Designing an antibody against FocB

The target is FocB, a bacterial transcription regulator with a helix-turn-helix fold.

Target sequence: MAPQARCKLPPELGGLMRRDMETVIYQSNLGREDAKIAQLYFVDKLPQVDVATELYLGRATVQRRLPDIMARMKETSSKLYS

The site runs mainly from K36 to T61, across helices and their connecting loops, with R18 alongside. It mixes acidic D44, D50 and E54 with hydrophobic L40, L46 and L55 and the aromatic Y56.

The starting antibody Fv: VH: QVQLVQSGAEVKKPGSSVKVSCKASGGTSKKSRISWVRQAPGQGLEWMGWIFTSSGLTNYAQKFQGRVIITADESSNTAYMELNSLKSEDTAVYYCAKKEYPKSDDDDDSSLSRSIIWGQGTMVTVSS VL: DIVLTQTPLSLPVSLGDQASISCRSSQSVQNDDGETFFHWYLQKPGQSPKLLIYKVSNRASGVPDRFSGSGSGTDFTLKISRVEAEDLGVYFCSQRSRDGQQTFGAGTKLELK

A model of the two together, with the target as the first chain:
């Protein structure tokens, strides 16, 4: 148990510099809308509710899509930087 | 307190370009959305586009697509709006507006974090 | 292109009056997820616009509760329960729909009789 390790991102993404994060997003081959979600969430660091508002999506849609986006980005980061 | 200070008034000839700056001051470099809105004399408001300053993600009004370029320099807390191929109809006051966001999902949802702060406006006059 | 039509364009009042401003959109401004990004702004003479109401009915920070917004579909209303001198100016409705395109109404000037 890691009771006080408060990483908001998985380890594969948590230490990336902005340019590396942007590279991971680009190399993940996300669809256009998912790429915008990723840019606002991982680079601009908006809360999910604000990502939804700014992209004219429902909050539930963003909540549903982020796990899949993150899973693809974790795979990409591992290939590029592990 | 965050303030937005815009560059000074400009007089331009038709066919030229203008680049208006919008600098945030007051000691915060929060991640933000910068929007540009113009107002012709005696007329209403017209949205031109926005930029998210860290990612560089932009969205432009369809009317201005191909003529407007919005950029941001995060290190100087300054956004820019460039309008090309100026016409007399482009005579207007140009405003920038900044929306800031909480730092994480765990932050309290504060109205100050989502408030919109406006610049003072920049008069651009396009005349022969 | 979503056109917002405000009525009236000029609204003369006495202080203390109730004021009502209407805005109609040429098509629904509700997105596919049921959210409605419809807003009201106030611009006082010589000033930048200021957000009053966001997402139909939510007051922005510092906006008094005498301001209320309502509506759905294509018909939206801003009400001021008791007009004060600081409320005078031009009110704009605004929307942002699919594709993120924002448009404004032509404005309603709230002015003394």
């Amino acid at each position: 148990m890691a009771p006080q390790a408060r990483c908001k991102l998985p380890p594969e993404l948590g230490g990336l510099m902005r340019r590396d994060m942007e590279t991971v997003i680009y190399q993940s081959n996300l669809g256009r809308e998912d790429a915008k979600i990723a840019q606002l969430y991982f680079v601009d660091k908006l809360p999910q509710v604000d990502v939804a508002t700014e992209l004219y999506l429902g909050r539930a849609t963003v909540q549903r899509r982020l796990p899949d986006i993150m899973a693809r980005m974790k795979e990409t980061s591992s290939k590029l930087y592990s | 307190q965050v303030q937005l200070v815009q560059s000074g008034a400009e007089v331009k000839k038709p066919g030229s370009s203008v680049k208006v700056s919008c600098k945030a001051s007051g000691g915060t470099s929060k991640k933000s959305r910068i929007s540009w809105v113009r107002q012709a004399p005696g007329q209403g408001l017209e949205w031109m586009g926005w930029i998210f300053t860290s990612s560089g993600l932009t969205n432009y009004a369809q009317k201005f697509q191909g003529r407007v370029i919005i950029t941001a320099d995060e290190s100087s807390n300054t956004a820019y709006m460039e309008l090309n191929s100026l016409k007399s109809e482009d005579t207007a006051v140009y405003y920038c507006a900044k929306k800031e966001y909480p730092k994480s999902d765990d932050d309290d949802d504060s109205s100050l974090s989502r408030s919109i702060i406006w610049g003072q406006g920049t008069m651009v006059t396009v005349s022969s | 292109d979503i056109v917002l039509t405000q009525t009236p364009l000029s609204l003369p009042v006495s202080l203390g009056d109730q004021a009502s401003i209407s805005c109609r959109s040429s098509q629904s401004v509700q997105n596919d997820d049921g959210e409605t990004f419809f807003h009201w702004y106030l611009q006082k003479p010589g000033q930048s616009p200021k957000l009053l109401i966001y997402k139909v009915s939510n007051r922005a920070s510092g906006v008094p509760d005498r301001f209320s917004g309502s509506g759905s579909g294509t018909d939206f209303t801003l009400k001021i329960s008791r007009v004060e001198a600081e409320d005078l100016g031009v009110y704009f409705c605004s929307q942002r729909s699919r594709d993120g395109q924002q448009t404004f109404g032509a404005g309603t000037k709230l002015e003394l009789k």

Its heavy chain covers the stretch from K36 to E54 and reaches R18, while its light chain sits around Y56. Numbering is sequential along each chain, and residues without a chain label belong to the target. Every structure and outcome here is a computational prediction, with nothing measured.

1. We begin with heavy-chain P102K in CDR-H3 and light-chain R96L in CDR-L3. The proline has no lasting target contact, while the arginine lies against Y56 and hydrogen-bonds to it. The predicted effect is positive, and we keep both. The lysine makes no steady contact and the leucine only grazes Y56, but heavy-chain D106 and D108 now reach Q4 to R6. Removing proline may let the loop settle differently.

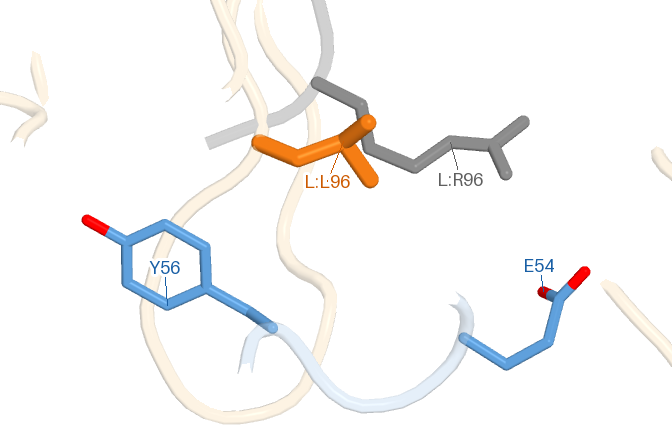
Light-chain R96L near E54 and Y56, with the old side chain gray, the new one orange and target residues blue. The close-ups each come from a single predicted structure, whose polar contacts are dashed; some don't hold up in repeat predictions, and the text doesn't count them.

2. Next come heavy-chain S110N, S111K and L112P, with light-chain Q30V. Heavy-chain S111 and L112 hydrogen-bond to D50, the leucine through its backbone; the other two contribute little contact. Against the best design so far, this mutant is predicted to be harmful. The asparagine reaches M1, A2 and R59, but both D50 bonds disappear, a plausible cost. Proline has no backbone NH to donate.

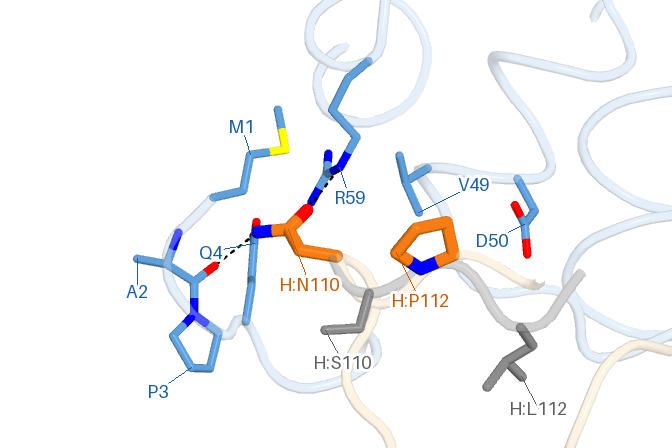
Heavy-chain S110N and L112P beside M1, A2, V49, D50 and R59.

3. We now combine heavy-chain S54R in CDR-H2 with light-chain D33E, R98P and G100L. The serine's backbone bonds to R18, the aspartate bonds to G58 and T61, the arginine pairs with the target's E33, and the glycine brushes L55. The predicted effect is strongly positive, and all four carry forward. The new arginine lies against R18, V43 and D44 despite nearby positive charges, and the glutamate touches G58. Proline meets Y56 and leucine meets L55, so added hydrophobic contact may explain part of the gain.

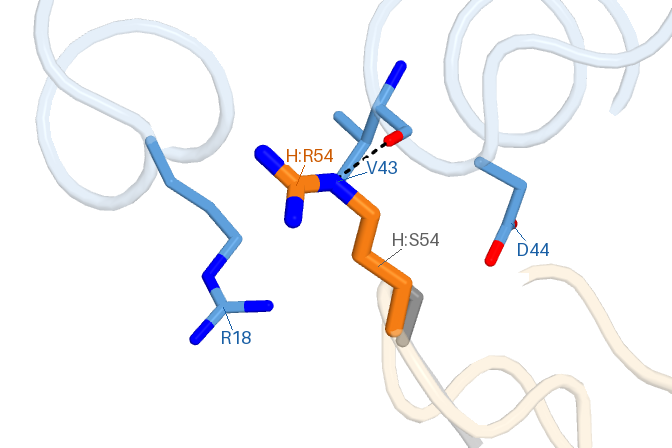
Heavy-chain S54R beside R18, V43 and D44.

4. This mutant carries heavy-chain D106S and D108N, with light-chain S28A and V29I. Only heavy-chain D108 is well engaged, with a salt bridge to R6 and bonds to Q4, Y41, Q48 and V49. The predicted effect is neutral, and we keep none. The asparagine bonds to R59, the isoleucine meets Y56, and heavy-chain D107 takes over at R6. Neighbouring aspartates can apparently substitute for each other.

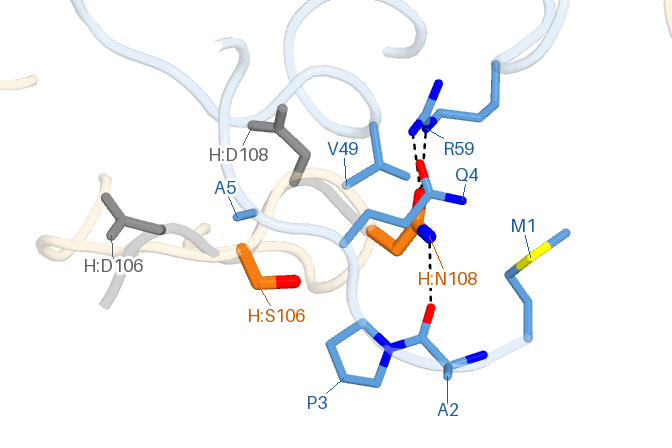
Heavy-chain D108N and D106S near Q4, A5, V49 and R59.

5. Now consider heavy-chain L57S and D108Q, with light-chain N31W and P98F. The leucine rests on K36 and L40, the aspartate holds R6 and Q48, and both light-chain residues touch Y56. The set is predicted to be very harmful, leaving no reliable model of the complex. Two large rings may crowd Y56 while serine gives up hydrophobic contact, but we cannot separate these effects.

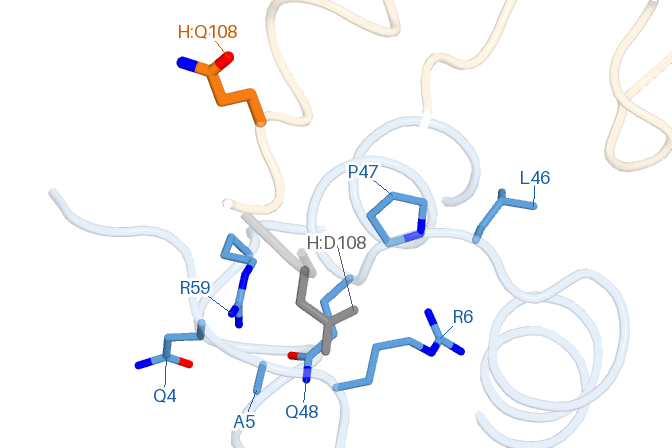
Heavy-chain D108Q, overlaid on the earlier pose, near R6, Q48 and R59.

6. We turn to heavy-chain K31R and S104R, with light-chain F38L. The lysine, in CDR-H1, touches K45 and bonds to its backbone; the other two have no stable target contact. These substitutions are predicted to be helpful and join the best design so far. Heavy-chain R31 bonds to the D44 backbone. Heavy-chain R104 stretches along Y41, K45, L46 and P47, bonding to the backbones of Y41 and K45. Arginine's reach may suit these exposed backbone groups, although heavy-chain D108 releases R6.

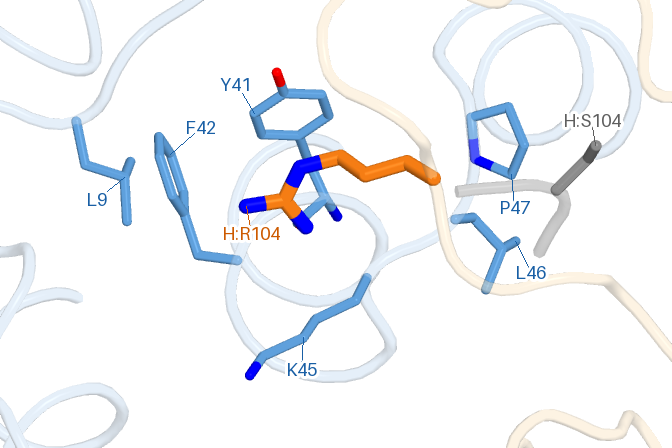
Heavy-chain S104R near Y41, K45, L46 and P47, with the old binder overlaid on the new pose.

7. Here we have heavy-chain S55A and D107E, with light-chain S97F. Heavy-chain S55 bonds to D44 through both backbone and side chain, while the others make little or no contact. The predicted effect is negative. Alanine retains only the backbone bond, and heavy-chain F52 slips off D44 and L46. The missing hydroxyl is a likely contributor.

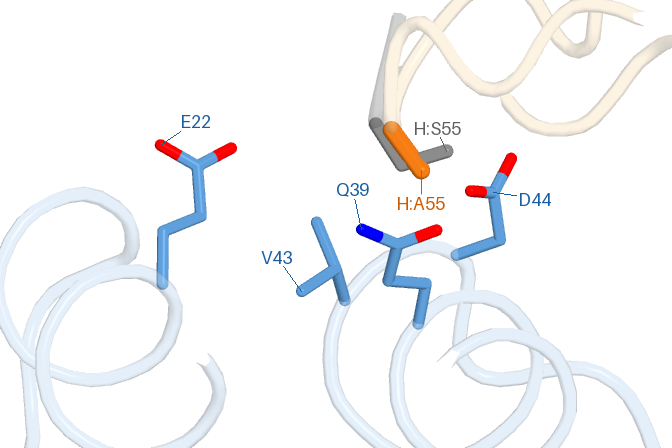
Heavy-chain S55A beside Q39, V43 and D44.

8. Take heavy-chain F52L and S111W, with light-chain E33V. The phenylalanine spans L40, D44, L46 and E54, the serine bonds to D50, and the glutamate bonds to G58 and T61. The predicted effect is strongly negative, with no dependable docking arrangement. Leucine may underfill the ring's space, and valine's side chain cannot hydrogen-bond, but the individual costs are unknown.

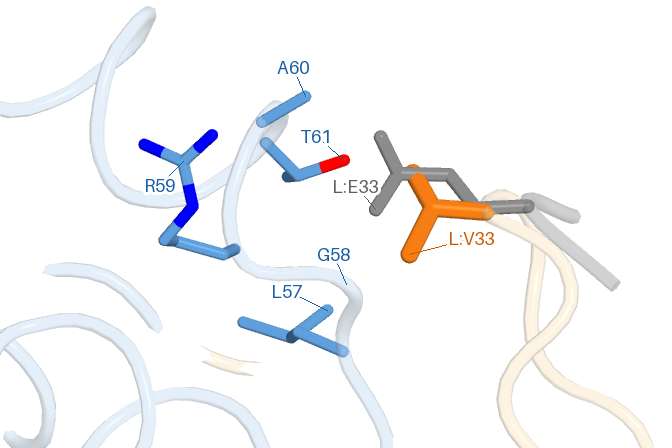
Light-chain E33V, overlaid on the earlier pose, near G58, A60 and T61.

9. This time we make heavy-chain R31K and D109S, with light-chain L96E and S97R. The arginine holds D44 and K45, the aspartate pairs with R59, the leucine now lies on Y56, and the serine skims it. Together they are predicted to be very harmful, and the placement becomes uncertain. Lysine served at heavy-chain 31 earlier, so suspicion falls more on the lost salt bridge or the new charges beside Y56.

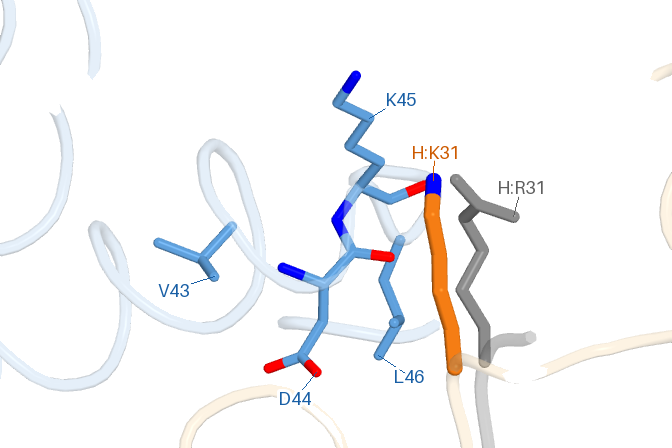
Heavy-chain R31K, overlaid on the earlier pose, near D44 and K45.

10. We try heavy-chain Y101S, K102R and R104Y, with light-chain N31E. The tyrosine covers L46, D50 and E54, bonding to E54, and the lysine grazes K45 and P47. The arginine bonds to the Y41 and K45 backbones, the asparagine to those of Y56 and L57. The predicted effect is sharply negative, and no trustworthy complex emerges. Disturbing several anchors at once may be too much.

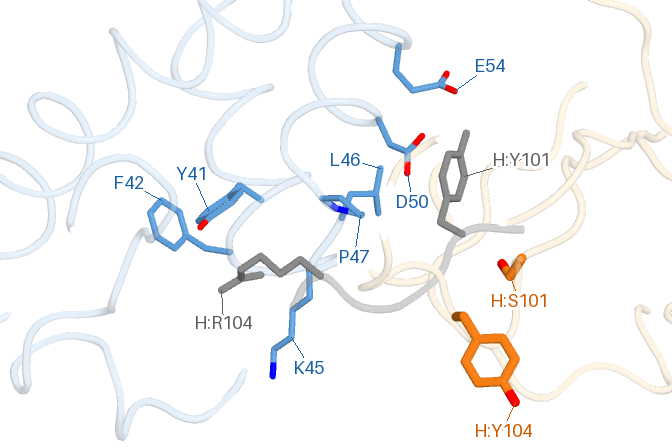
Heavy-chain R104Y and Y101S, overlaid on the earlier pose, near Y41, K45, L46, D50 and E54.

11. Next are heavy-chain D108S and S111R. By now the aspartate only brushes P47, while the serine touches P47 and bonds to D50. The pair is predicted to be harmless but brings no gain, so we leave it. Neither new residue holds the target, and heavy-chain D109 loses its bridge to R59. These contacts seem dispensable here.

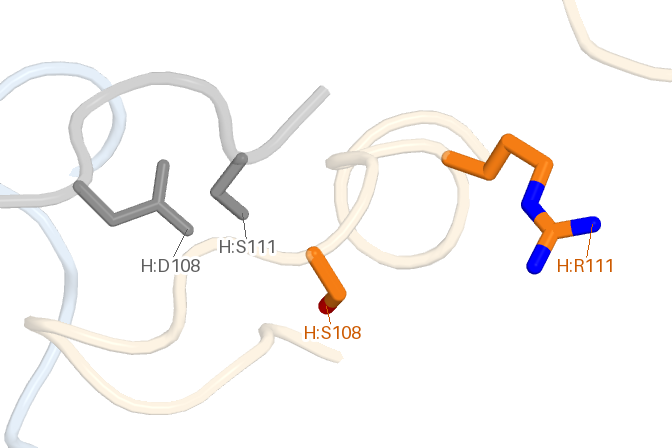
Heavy-chain D108S and S111R, with the old binder overlaid on the new pose and no target residue close enough to draw.

12. We combine heavy-chain Y101H, K102R and S111R. The tyrosine sits on L46, D50 and E54, the lysine skims K45 and P47, and the serine bonds to D50. This mutant is predicted to be very harmful. Yet histidine keeps the tyrosine's contacts, and heavy-chain R102 touches P47. Heavy-chain F52 leaves L46 and light-chain N31 loses its Y56 bond, but the contacts hardly explain so large a drop. Heavy-chain S111R was just tolerated, which points toward the other two substitutions.

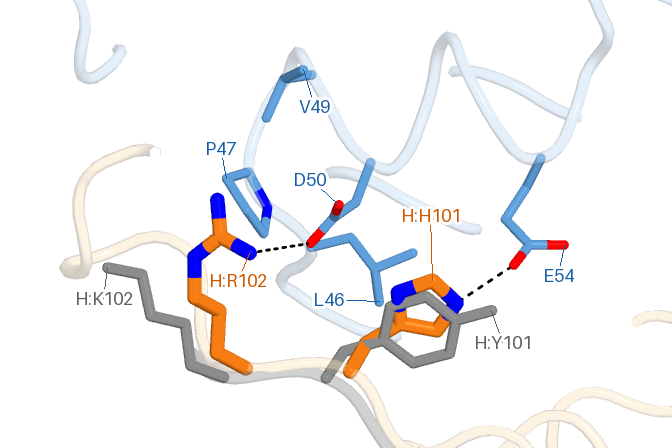
Heavy-chain Y101H and K102R near L46, P47, D50 and E54.

13. Now come heavy-chain R54K, Y101F and S111K, with light-chain Q30V. The arginine contacts R18, V43 and D44, the tyrosine bonds to E54, the serine to D50, and the glutamine's backbone to Y56. The prediction is essentially unchanged, and none is adopted. Backbone bonds to R18 and Y56 survive, and phenylalanine covers the same residues as tyrosine. A large, hydrophobic ring may matter more there than the bond to E54.

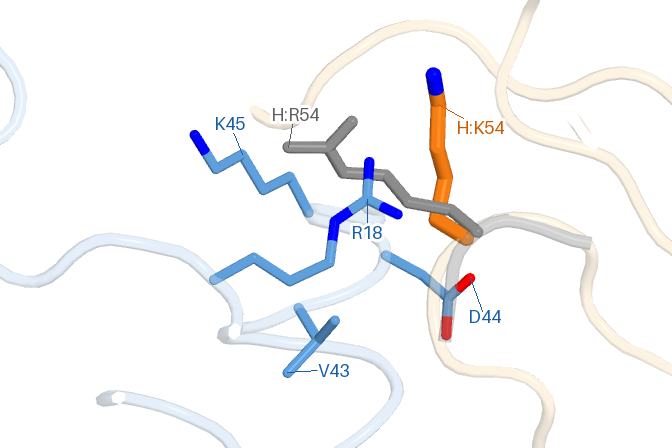
Heavy-chain R54K beside R18, V43, D44 and K45.

14. Consider heavy-chain R54A and R104V. The first arginine lies along R18, V43 and D44, the second along Y41 and K45 to P47. The predicted effect is neutral, so the arginines stay. Alanine bonds to R18 and D44 through its backbone, valine touches K45, and heavy-chain D108 regains R6. Neither arginine appears essential, which cautions against crediting them alone for the earlier gains.

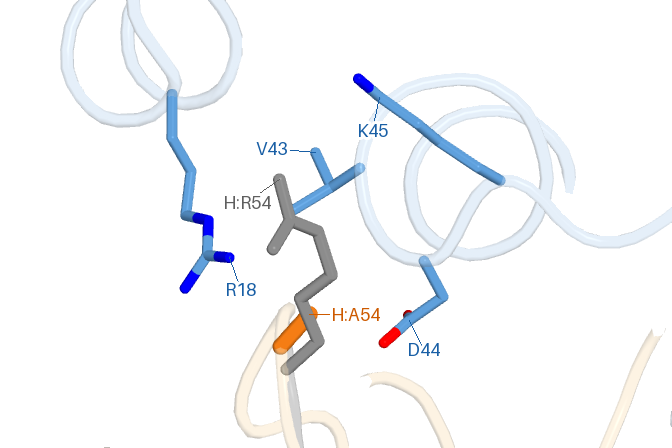
Heavy-chain R54A beside R18, V43, D44 and K45.

15. We make heavy-chain D108W and light-chain E33N. The aspartate grazes P47, while the glutamate bonds to G58 and T61 and touches A60. The pair is predicted to be harmful. Tryptophan reaches A5, R59 and Q63, but asparagine keeps only a touch on G58. The lost hydrogen bonds probably outweigh the added surface.

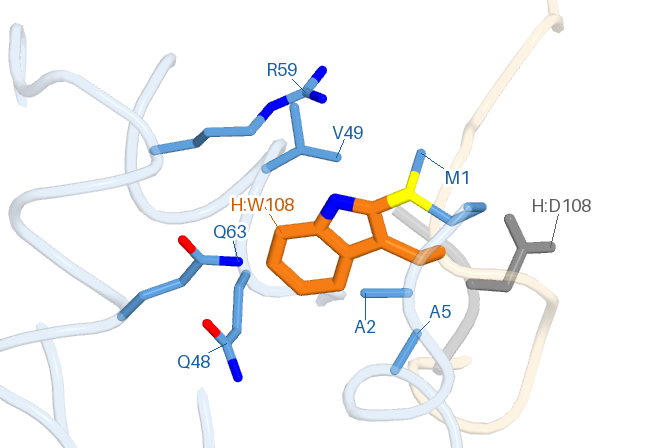
Heavy-chain D108W near A5, R59 and Q63.

The best design overall is mutant 6, predicted to be far better than the start, with a confidently modelled interface. It carries heavy-chain K31R, S54R, P102K and S104R, and light-chain D33E, F38L, R96L, R98P and G100L.

Its sequence: VH: QVQLVQSGAEVKKPGSSVKVSCKASGGTSKRSRISWVRQAPGQGLEWMGWIFTRSGLTNYAQKFQGRVIITADESSNTAYMELNSLKSEDTAVYYCAKKEYKKRDDDDDSSLSRSIIWGQGTMVTVSS VL: DIVLTQTPLSLPVSLGDQASISCRSSQSVQNDEGETFLHWYLQKPGQSPKLLIYKVSNRASGVPDRFSGSGSGTDFTLKISRVEAEDLGVYFCSQLSPDLQQTFGAGTKLELK

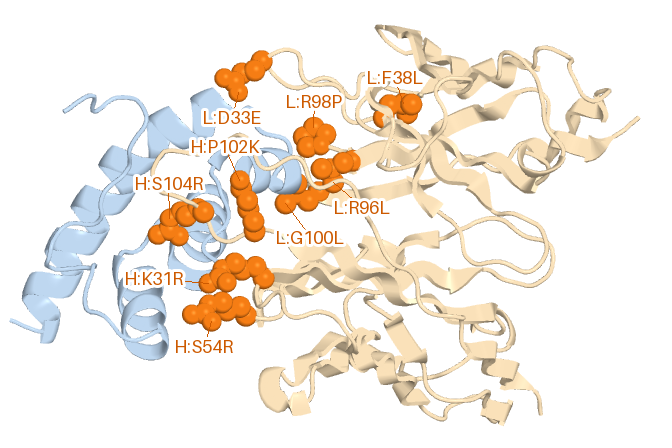
The whole final complex, with the target pale blue, the binder pale orange and side chains that differ from the start as orange spheres.

So what does FocB want? Since substitutions came in groups, these preferences are inferences. The predictions favor large aromatic rings at heavy-chain 52 and 101 over L46 and E54, and leucine at heavy-chain 57 against L40. They retain positive heavy-chain R33 and K99 at E54, a hydroxyl at heavy-chain 55 for D44, and heavy-chain E74 opposite R18.

On the light chain, they favor nonpolar residues at 96, 98 and 100 around L55 and Y56, alongside the ring at 37. Asparagine at 31 and an acidic residue at 33 suit the Y56 to T61 stretch.

Heavy-chain 54, 104, 108 and 111 accept some variety. The predictions discourage shrinking the aromatic anchors, adding bulky rings or new charges directly against Y56, and trading away hydrogen bonds to D44, G58 and T61 for contacts at the edge of the site.